The starting design was a nanobody directed at the signal recognition particle 19 kDa protein of Ignisphaera.

Target sequence: MSKEVREREYVVWPQYFDCDLSRKYGRKVSRELCVSKPSIKEIELACLELGFECRVNDSKLYPRSWFVTRGCVYIRCNTSKSSLLKLLAKKLQEIRQKRGAK

Starting nanobody: DVQLVESGGGLVQPGGSLRLSCAYSGSISGDIRVDWYRQAPGKERELVAGIVILIDTGADSTNYADSVKGRFTISRDSAKNTVYLQMNSLKPEDTAVYYCNARARVGNWLRKYWGQGTQVTVSS

The two are predicted to dock like this:
Amino acid sequence: MSKEVREREYVVWPQYFDCDLSRKYGRKVSRELCVSKPSIKEIELACLELGFECRVNDSKLYPRSWFVTRGCVYIRCNTSKSSLLKLLAKKLQEIRQKRGAK
Amino acid sequence: DVQLVESGGGLVQPGGSLRLSCAYSGSISGDIRVDWYRQAPGKERELVAGIVILIDTGADSTNYADSVKGRFTISRDSAKNTVYLQMNSLKPEDTAVYYCNARARVGNWLRKYWGQGTQVTVSS
Repeated sequence: MSKEVREREYVVWPQYFDCDLSRKYGRKVSRELCVSKPSIKEIELACLELGFECRVNDSKLYPRSWFVTRGCVYIRCNTSKSSLLKLLAKKLQEIRQKRGAK
Repeated sequence: DVQLVESGGGLVQPGGSLRLSCAYSGSISGDIRVDWYRQAPGKERELVAGIVILIDTGADSTNYADSVKGRFTISRDSAKNTVYLQMNSLKPEDTAVYYCNARARVGNWLRKYWGQGTQVTVSS
């Protein structure tokens, strides 16, 4: 009696976590959970540490703020997108703290 | 694709030690995370220990389940593409099939890969 866990693939843009953007320009997490100018590489590392499968597309442009950064990450998970974004946001902050502790 | 081969399992008395190896191979293009999971009969697979290896810095980040802290040590030899789990002070409740799991980038994909497992039995 195996049951396959149903996973969905979400598009995740760096703008979602960017402290320097308003929600109008793409931020989707609160300012308490954001980081400045997040990168696709940082999102991929967050996926690695959280255990998510993902794929990178570094050529796509986010319509409302394409000039800030480019690219997106497609992430597979079995949670809601809002839960995924909170997990990613917290992990991105942890990654930044490791860098800043120098 | 990535291939994982576990080895080092066996039968050991309580209080004994074993070292598990996970050799990974394939066209890996970046950072890698290697975890050890275990599954005892009738139980769900559980995380035992993990290591994230950053290619740019060479820094390692490790984590352990509470039940094995102080007894198990995860380590790596990147020249051999191998991760080790040193298991000391083994208890009967450590009896399980131990699986190596890797999360690695191949091309544009960061994906999960599993080994086939190695049996560890702790019994007098």

Residues are numbered sequentially along each chain, not by an antibody scheme. All structures and binding outcomes described here were computed, and nothing was measured.

The nanobody sat against a target helix carrying E44 to L50, the turn at G51 and F52, and the following strand from E53 to V56. Its CDR3 ran along that strand, with N108 and L110 making backbone hydrogen bonds to target V56 and C54. The L110 side chain lay against target C47, L48 and C54, while binder W109 rested on target R55, and binder R111 and K112 met target E53. Binder R105 formed a salt bridge with target E44, and binder R103 hydrogen-bonded to the backbone of target G51. From CDR1, R33 lay over target L48 and bonded to the backbone of E49. This design was the first baseline.

The first mutant combined V52->I in CDR2 with W109->F in CDR3, and predicted affinity rose sharply. Binder V52 had only grazed target L48 and E49, whereas the larger isoleucine settled against E49. Phenylalanine kept the contact that tryptophan had made with target R55, and binder R111 came away from target E53. A closer fit at either position could explain the gain, but the mutations were not tested apart. Both were carried into the new baseline.

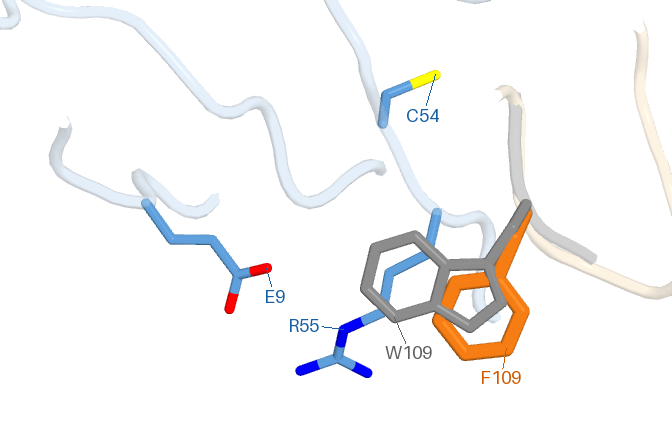
W109->F beside target E9, C54 and R55, with the old side chain in gray, the new one in orange and target residues in blue. The close-ups each come from a single predicted structure, whose polar contacts are dashed; the description keeps to bonds found in a majority of the models.

L110->R, in CDR3, brought a large predicted loss. Leucine had covered the nonpolar patch formed by target C47, L48 and C54, and with arginine the nanobody could no longer be placed with confidence. A charged group is costly to bury against such a surface, which was the likely cause. The baseline kept leucine.

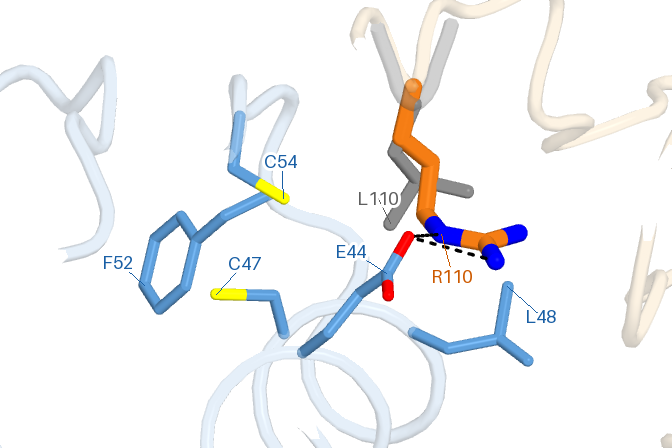
L110->R with target E44, C47, L48, F52 and C54.

With R103->L, also in CDR3, predicted affinity climbed steeply. Arginine had touched target G51 and hydrogen-bonded to its backbone. Leucine gave up that bond but nestled against target L48, G51, F52 and E53, across the turn from helix to strand. Nonpolar contact here appeared to be worth more than the hydrogen bond, even though binder R105 now lay near the like charge of target K41. This mutant became the baseline.

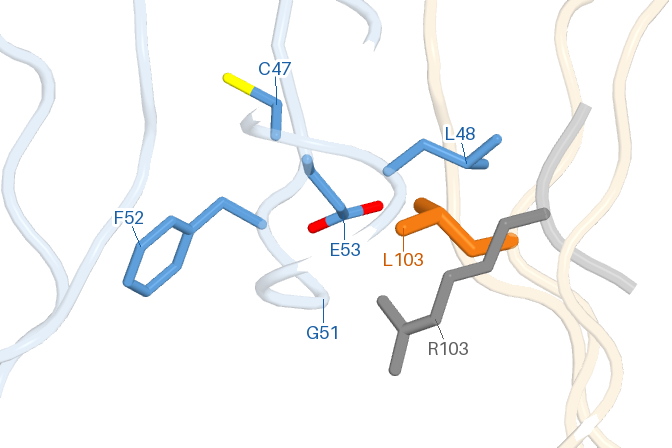
R103->L with target C47, L48, G51, F52 and E53.

N108->S left predicted affinity about where it was. This CDR3 residue held target V56 through a backbone hydrogen bond, which serine made just as asparagine had. Binder R105 moved away from target K41 without evident benefit, and the mutation was not kept.

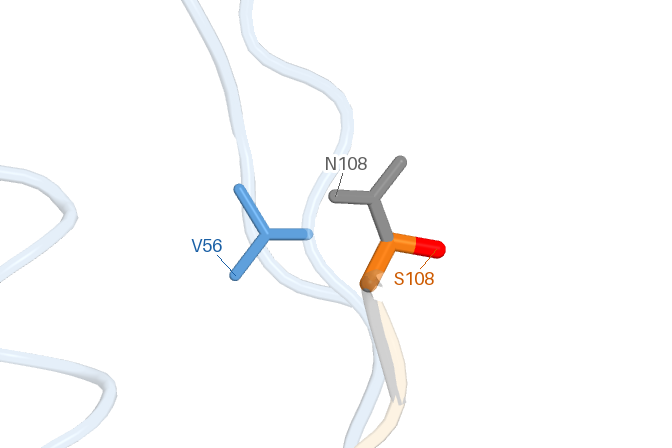
N108->S next to target V56.

Pairing R105->K with L110->Y in CDR3 made no appreciable difference to the prediction. Where arginine had sat near target K41, lysine formed a salt bridge with target E44. Tyrosine kept the backbone bond to target C54 and contact with L48 and C54, but left C47 and reached E44, to which it hydrogen-bonded. Binder D56 also gained a salt bridge with target K41. The added polar contacts may only have made up for a poorer nonpolar fit, and the baseline stood.

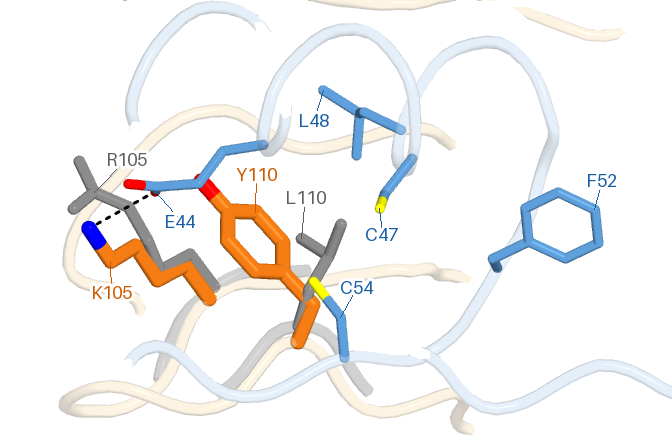
L110->Y and R105->K with target E44, C47, L48, F52 and C54.

The mutant carrying L54->T in CDR2 and K112->R in CDR3 was predicted to bind about as well as the baseline. Binder L54 had merely brushed target L45 and L48, and threonine brushed L45. Arginine reproduced the lysine's hydrogen bonds involving target G51 and E53 and its contact with E53, so the exchange looked conservative. Binder D56 paired with target K41 and binder R105 left that lysine's vicinity, again to no visible effect. Neither mutation was retained.

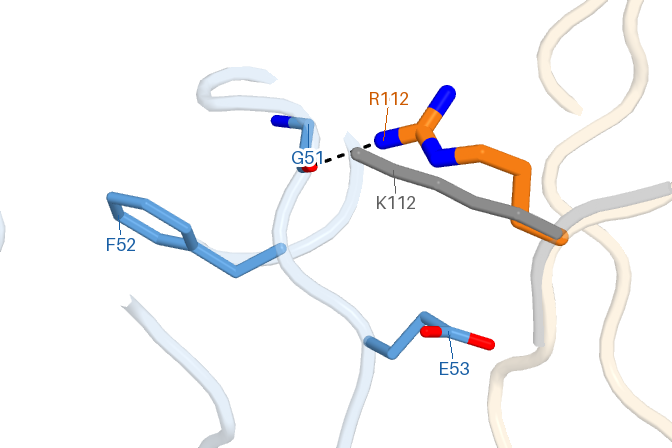
K112->R with target G51, F52 and E53.

D31->N in CDR1 together with L103->M in CDR3 gave a predicted gain. Binder residue 31 stayed at the margin, skimming target L48 as aspartate and both L45 and L48 as asparagine. Methionine held on to target L48, G51 and F52 but not E53, while binder R105 left target K41 and came to lie against target V56. Removing a negative charge near an acidic helix may have helped, as may the flexibility of methionine, but their shares could not be separated. The pair entered the baseline.

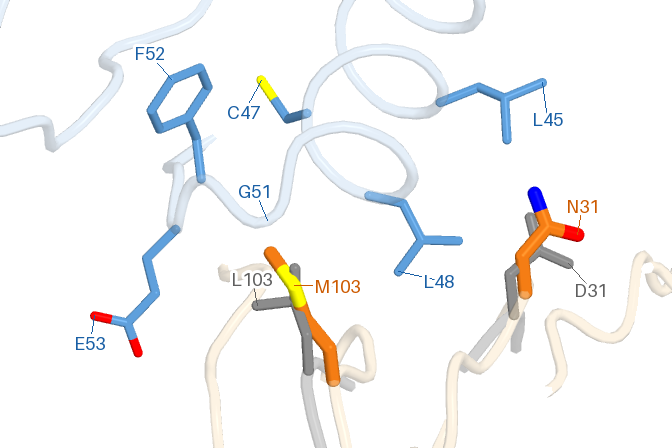
L103->M and D31->N with target L45, C47, L48, G51, F52 and E53.

Predicted affinity fell when F109->W was combined with L110->Y. Tryptophan rested on target R55 as phenylalanine had, and tyrosine again traded target C47 for contact and a hydrogen bond with E44. Binder R105 no longer lay snugly against target E44 and V56, suggesting that the bulkier rings disturbed this end of the loop. The baseline was unchanged.

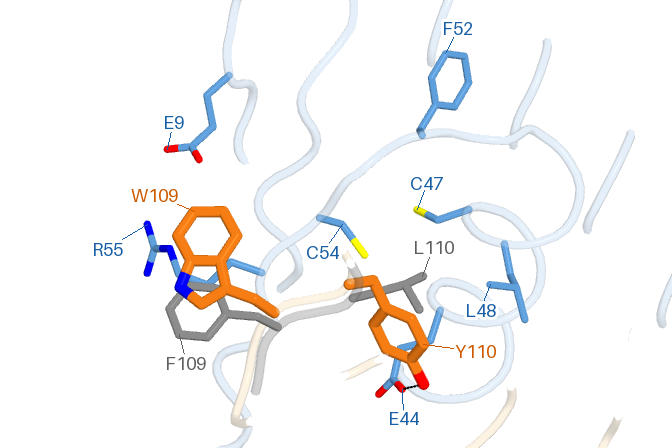
L110->Y and F109->W with target E9, E44, C47, L48, F52, C54 and R55.

D56->Q in CDR2 was neutral for predicted affinity. Neither side chain kept up a contact with the target, which agreed with the occasional salt bridge from binder D56 to target K41 having brought no earlier gain. Aspartate stayed.

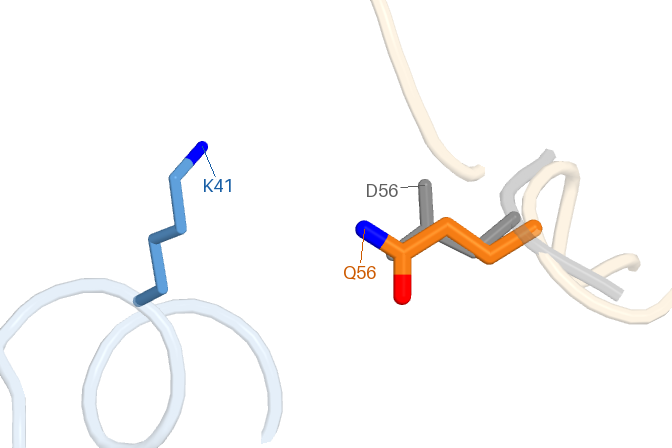
D56->Q shown with target K41.

A predicted loss followed R33->Q in CDR1 with F109->L in CDR3. Arginine had hydrogen-bonded to the backbone of target L48 and E49, near the helix's C-terminal end, where exposed carbonyls suit a positive donor. Glutamine still touched L48 but made neither bond. Leucine remained on target R55, though without a ring to lay against the arginine. Either change could have been costly, and new contacts from binder I52, N108 and R111, to target L48, V56 and E53 respectively, did not compensate. Both mutations were dropped.

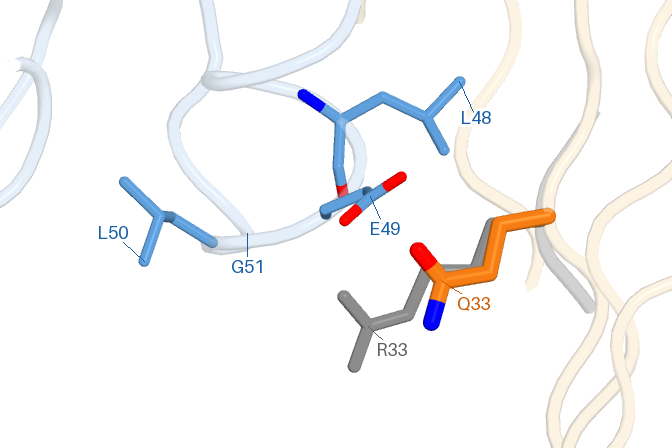
R33->Q with target L48, E49, L50 and G51.

L54->V had essentially no effect on predicted binding. Leucine and valine alike only skimmed target L45, so this CDR2 position seemed to lie outside the working interface. The baseline stayed as it was.

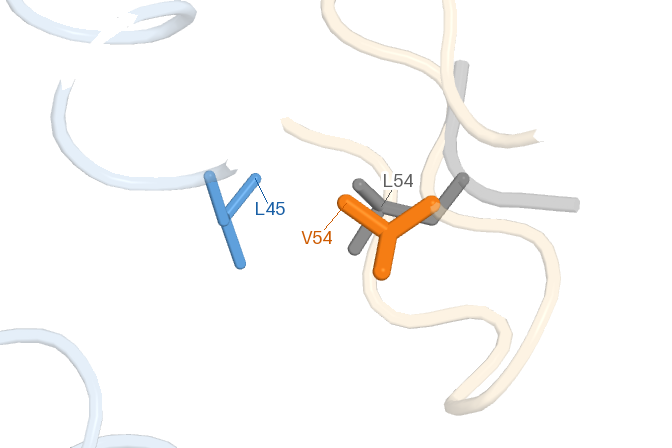
L54->V beside target L45.

For F109->W with L110->I, the result was a fall in predicted affinity. Tryptophan again met target R55. Isoleucine preserved the backbone bond and contact with target C54, but lost C47 and L48 and touched E44 instead, while binder R105 lost its close fit against E44. Branching next to the backbone probably kept isoleucine from reaching as leucine did, although tryptophan may have shared in the loss. The mutant was set aside.

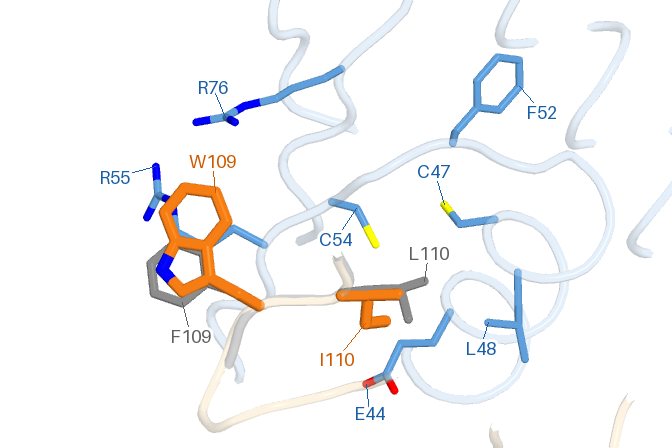
L110->I and F109->W with target E44, C47, L48, F52, C54, R55 and R76.

N108->I plus L110->F lowered predicted affinity. Both residues kept their backbone bonds to the target strand. Like tyrosine, phenylalanine touched target E44, L48 and C54 but missed C47, and binder R105 drew back from target E44 and V56. That pattern pointed toward position 110, without clearing the isoleucine at 108. The baseline held.

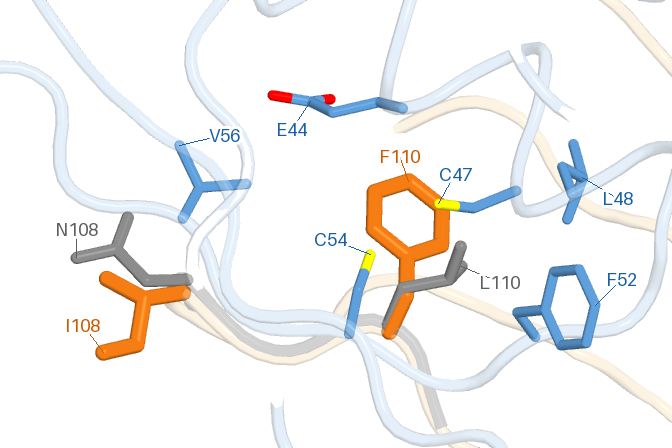
L110->F and N108->I with target E44, C47, L48, F52, C54 and V56.

On its own, N108->Y left the prediction level. The backbone bond to target V56 persisted and the ring added no lasting contact. With serine and tyrosine both tolerated, this position appeared to work through its main chain. Asparagine was kept.

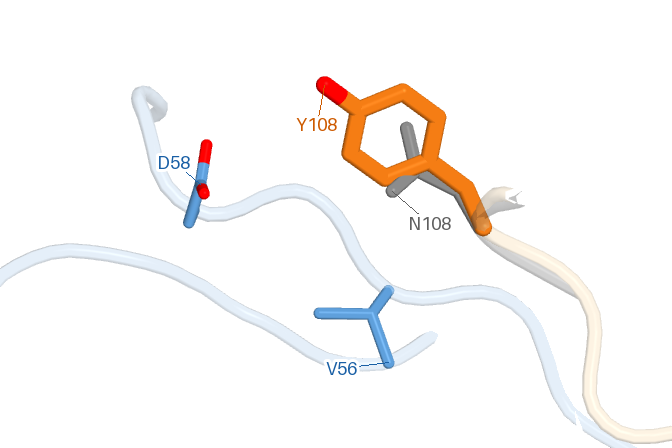
N108->Y with target V56 and D58.

R105->K and L110->Y, now made on the baseline containing N31 and M103, produced a predicted loss. Lysine kept the salt bridge with target E44, but lacked arginine's close contact with E44 and V56 and lay near the positive charge of target K41. Tyrosine once more exchanged target C47 for E44. The same pair had been neutral earlier, perhaps because R105 was then less well seated and there was less to lose. It was not adopted.

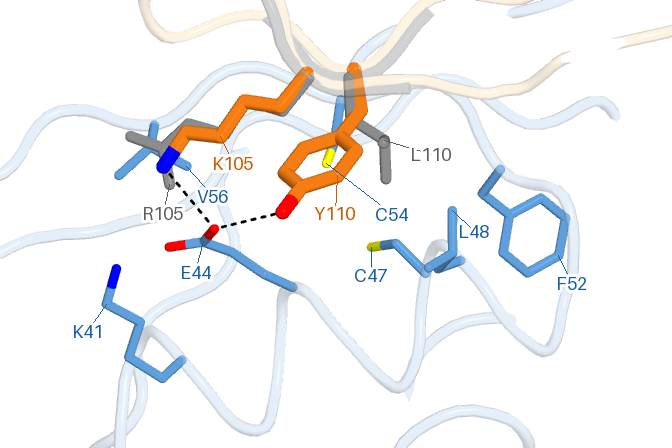
L110->Y and R105->K with target K41, E44, C47, L48, F52, C54 and V56.

R33->Y in CDR1 with D56->G in CDR2 sent predicted affinity far down. No reliable binding position emerged, so there were no new contacts to read. Binder D56 had lacked a stable partner and had tolerated glutamine, making the removal of R33 and its bonds to the backbone of target L48 and E49 the likelier cause. Glycine could also have loosened CDR2. The baseline was retained.

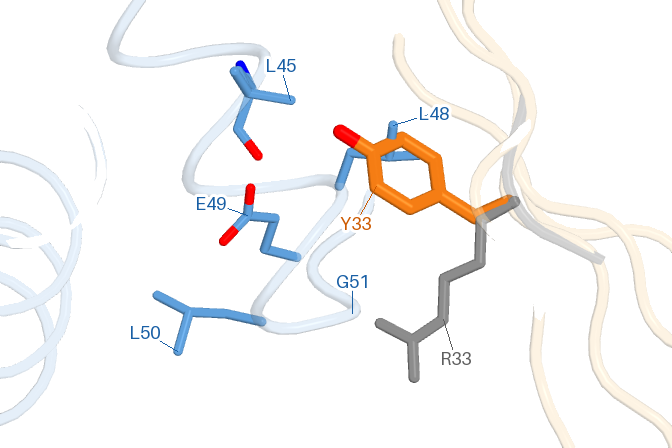
R33->Y laid onto the baseline's pose, with target L45, L48, E49, L50 and G51.

The best design overall carried D31->N, V52->I, R103->M and W109->F. Its predicted affinity was far above that of the starting nanobody, and its interface was modelled with confidence.

Final nanobody: DVQLVESGGGLVQPGGSLRLSCAYSGSISGNIRVDWYRQAPGKERELVAGIIILIDTGADSTNYADSVKGRFTISRDSAKNTVYLQMNSLKPEDTAVYYCNAMARVGNFLRKYWGQGTQVTVSS

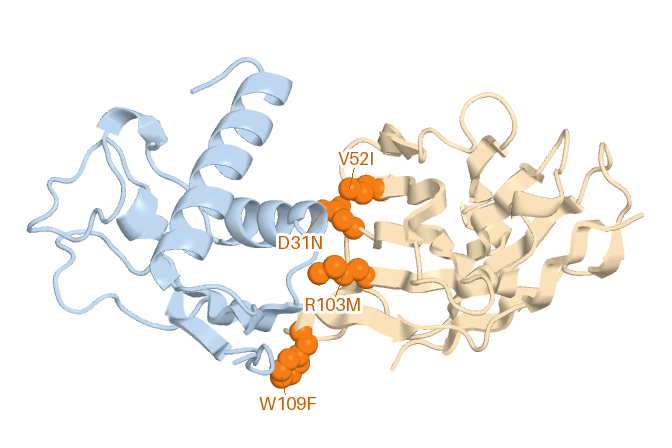
The whole final complex, with the target in pale blue, the binder in pale orange and side chains that differ from the start as orange spheres.

For this target, the predictions favor a CDR3 that pairs with the exposed strand and lays nonpolar side chains against the neighboring helix and turn. The clearest preferences are leucine at binder position 110, covering target C47, L48 and C54, and leucine or methionine at 103, over target L48, G51 and F52. Arginine is disfavored at both. Aromatic or beta-branched replacements at 110 lost target C47 and never came with a predicted gain.

Around that core, the predictions favor binder R33 at the end of the target helix, R105 against target E44 and V56, F109 on target R55 and I52 on target E49, with N31 at the rim. Each of these preferences rests on paired mutations and is less certain, but replacing R33 or returning to tryptophan at 109 always accompanied a predicted loss. Lysine or arginine appears to serve at binder 112, beside target G51 and E53. Binder 108 mainly needs to keep its backbone bond to target V56, and the changes tried there and at binder 54 and 56 offered no predicted benefit. An extra salt bridge or hydrogen bond at the edge is not expected to repay a poorer fit over the nonpolar center.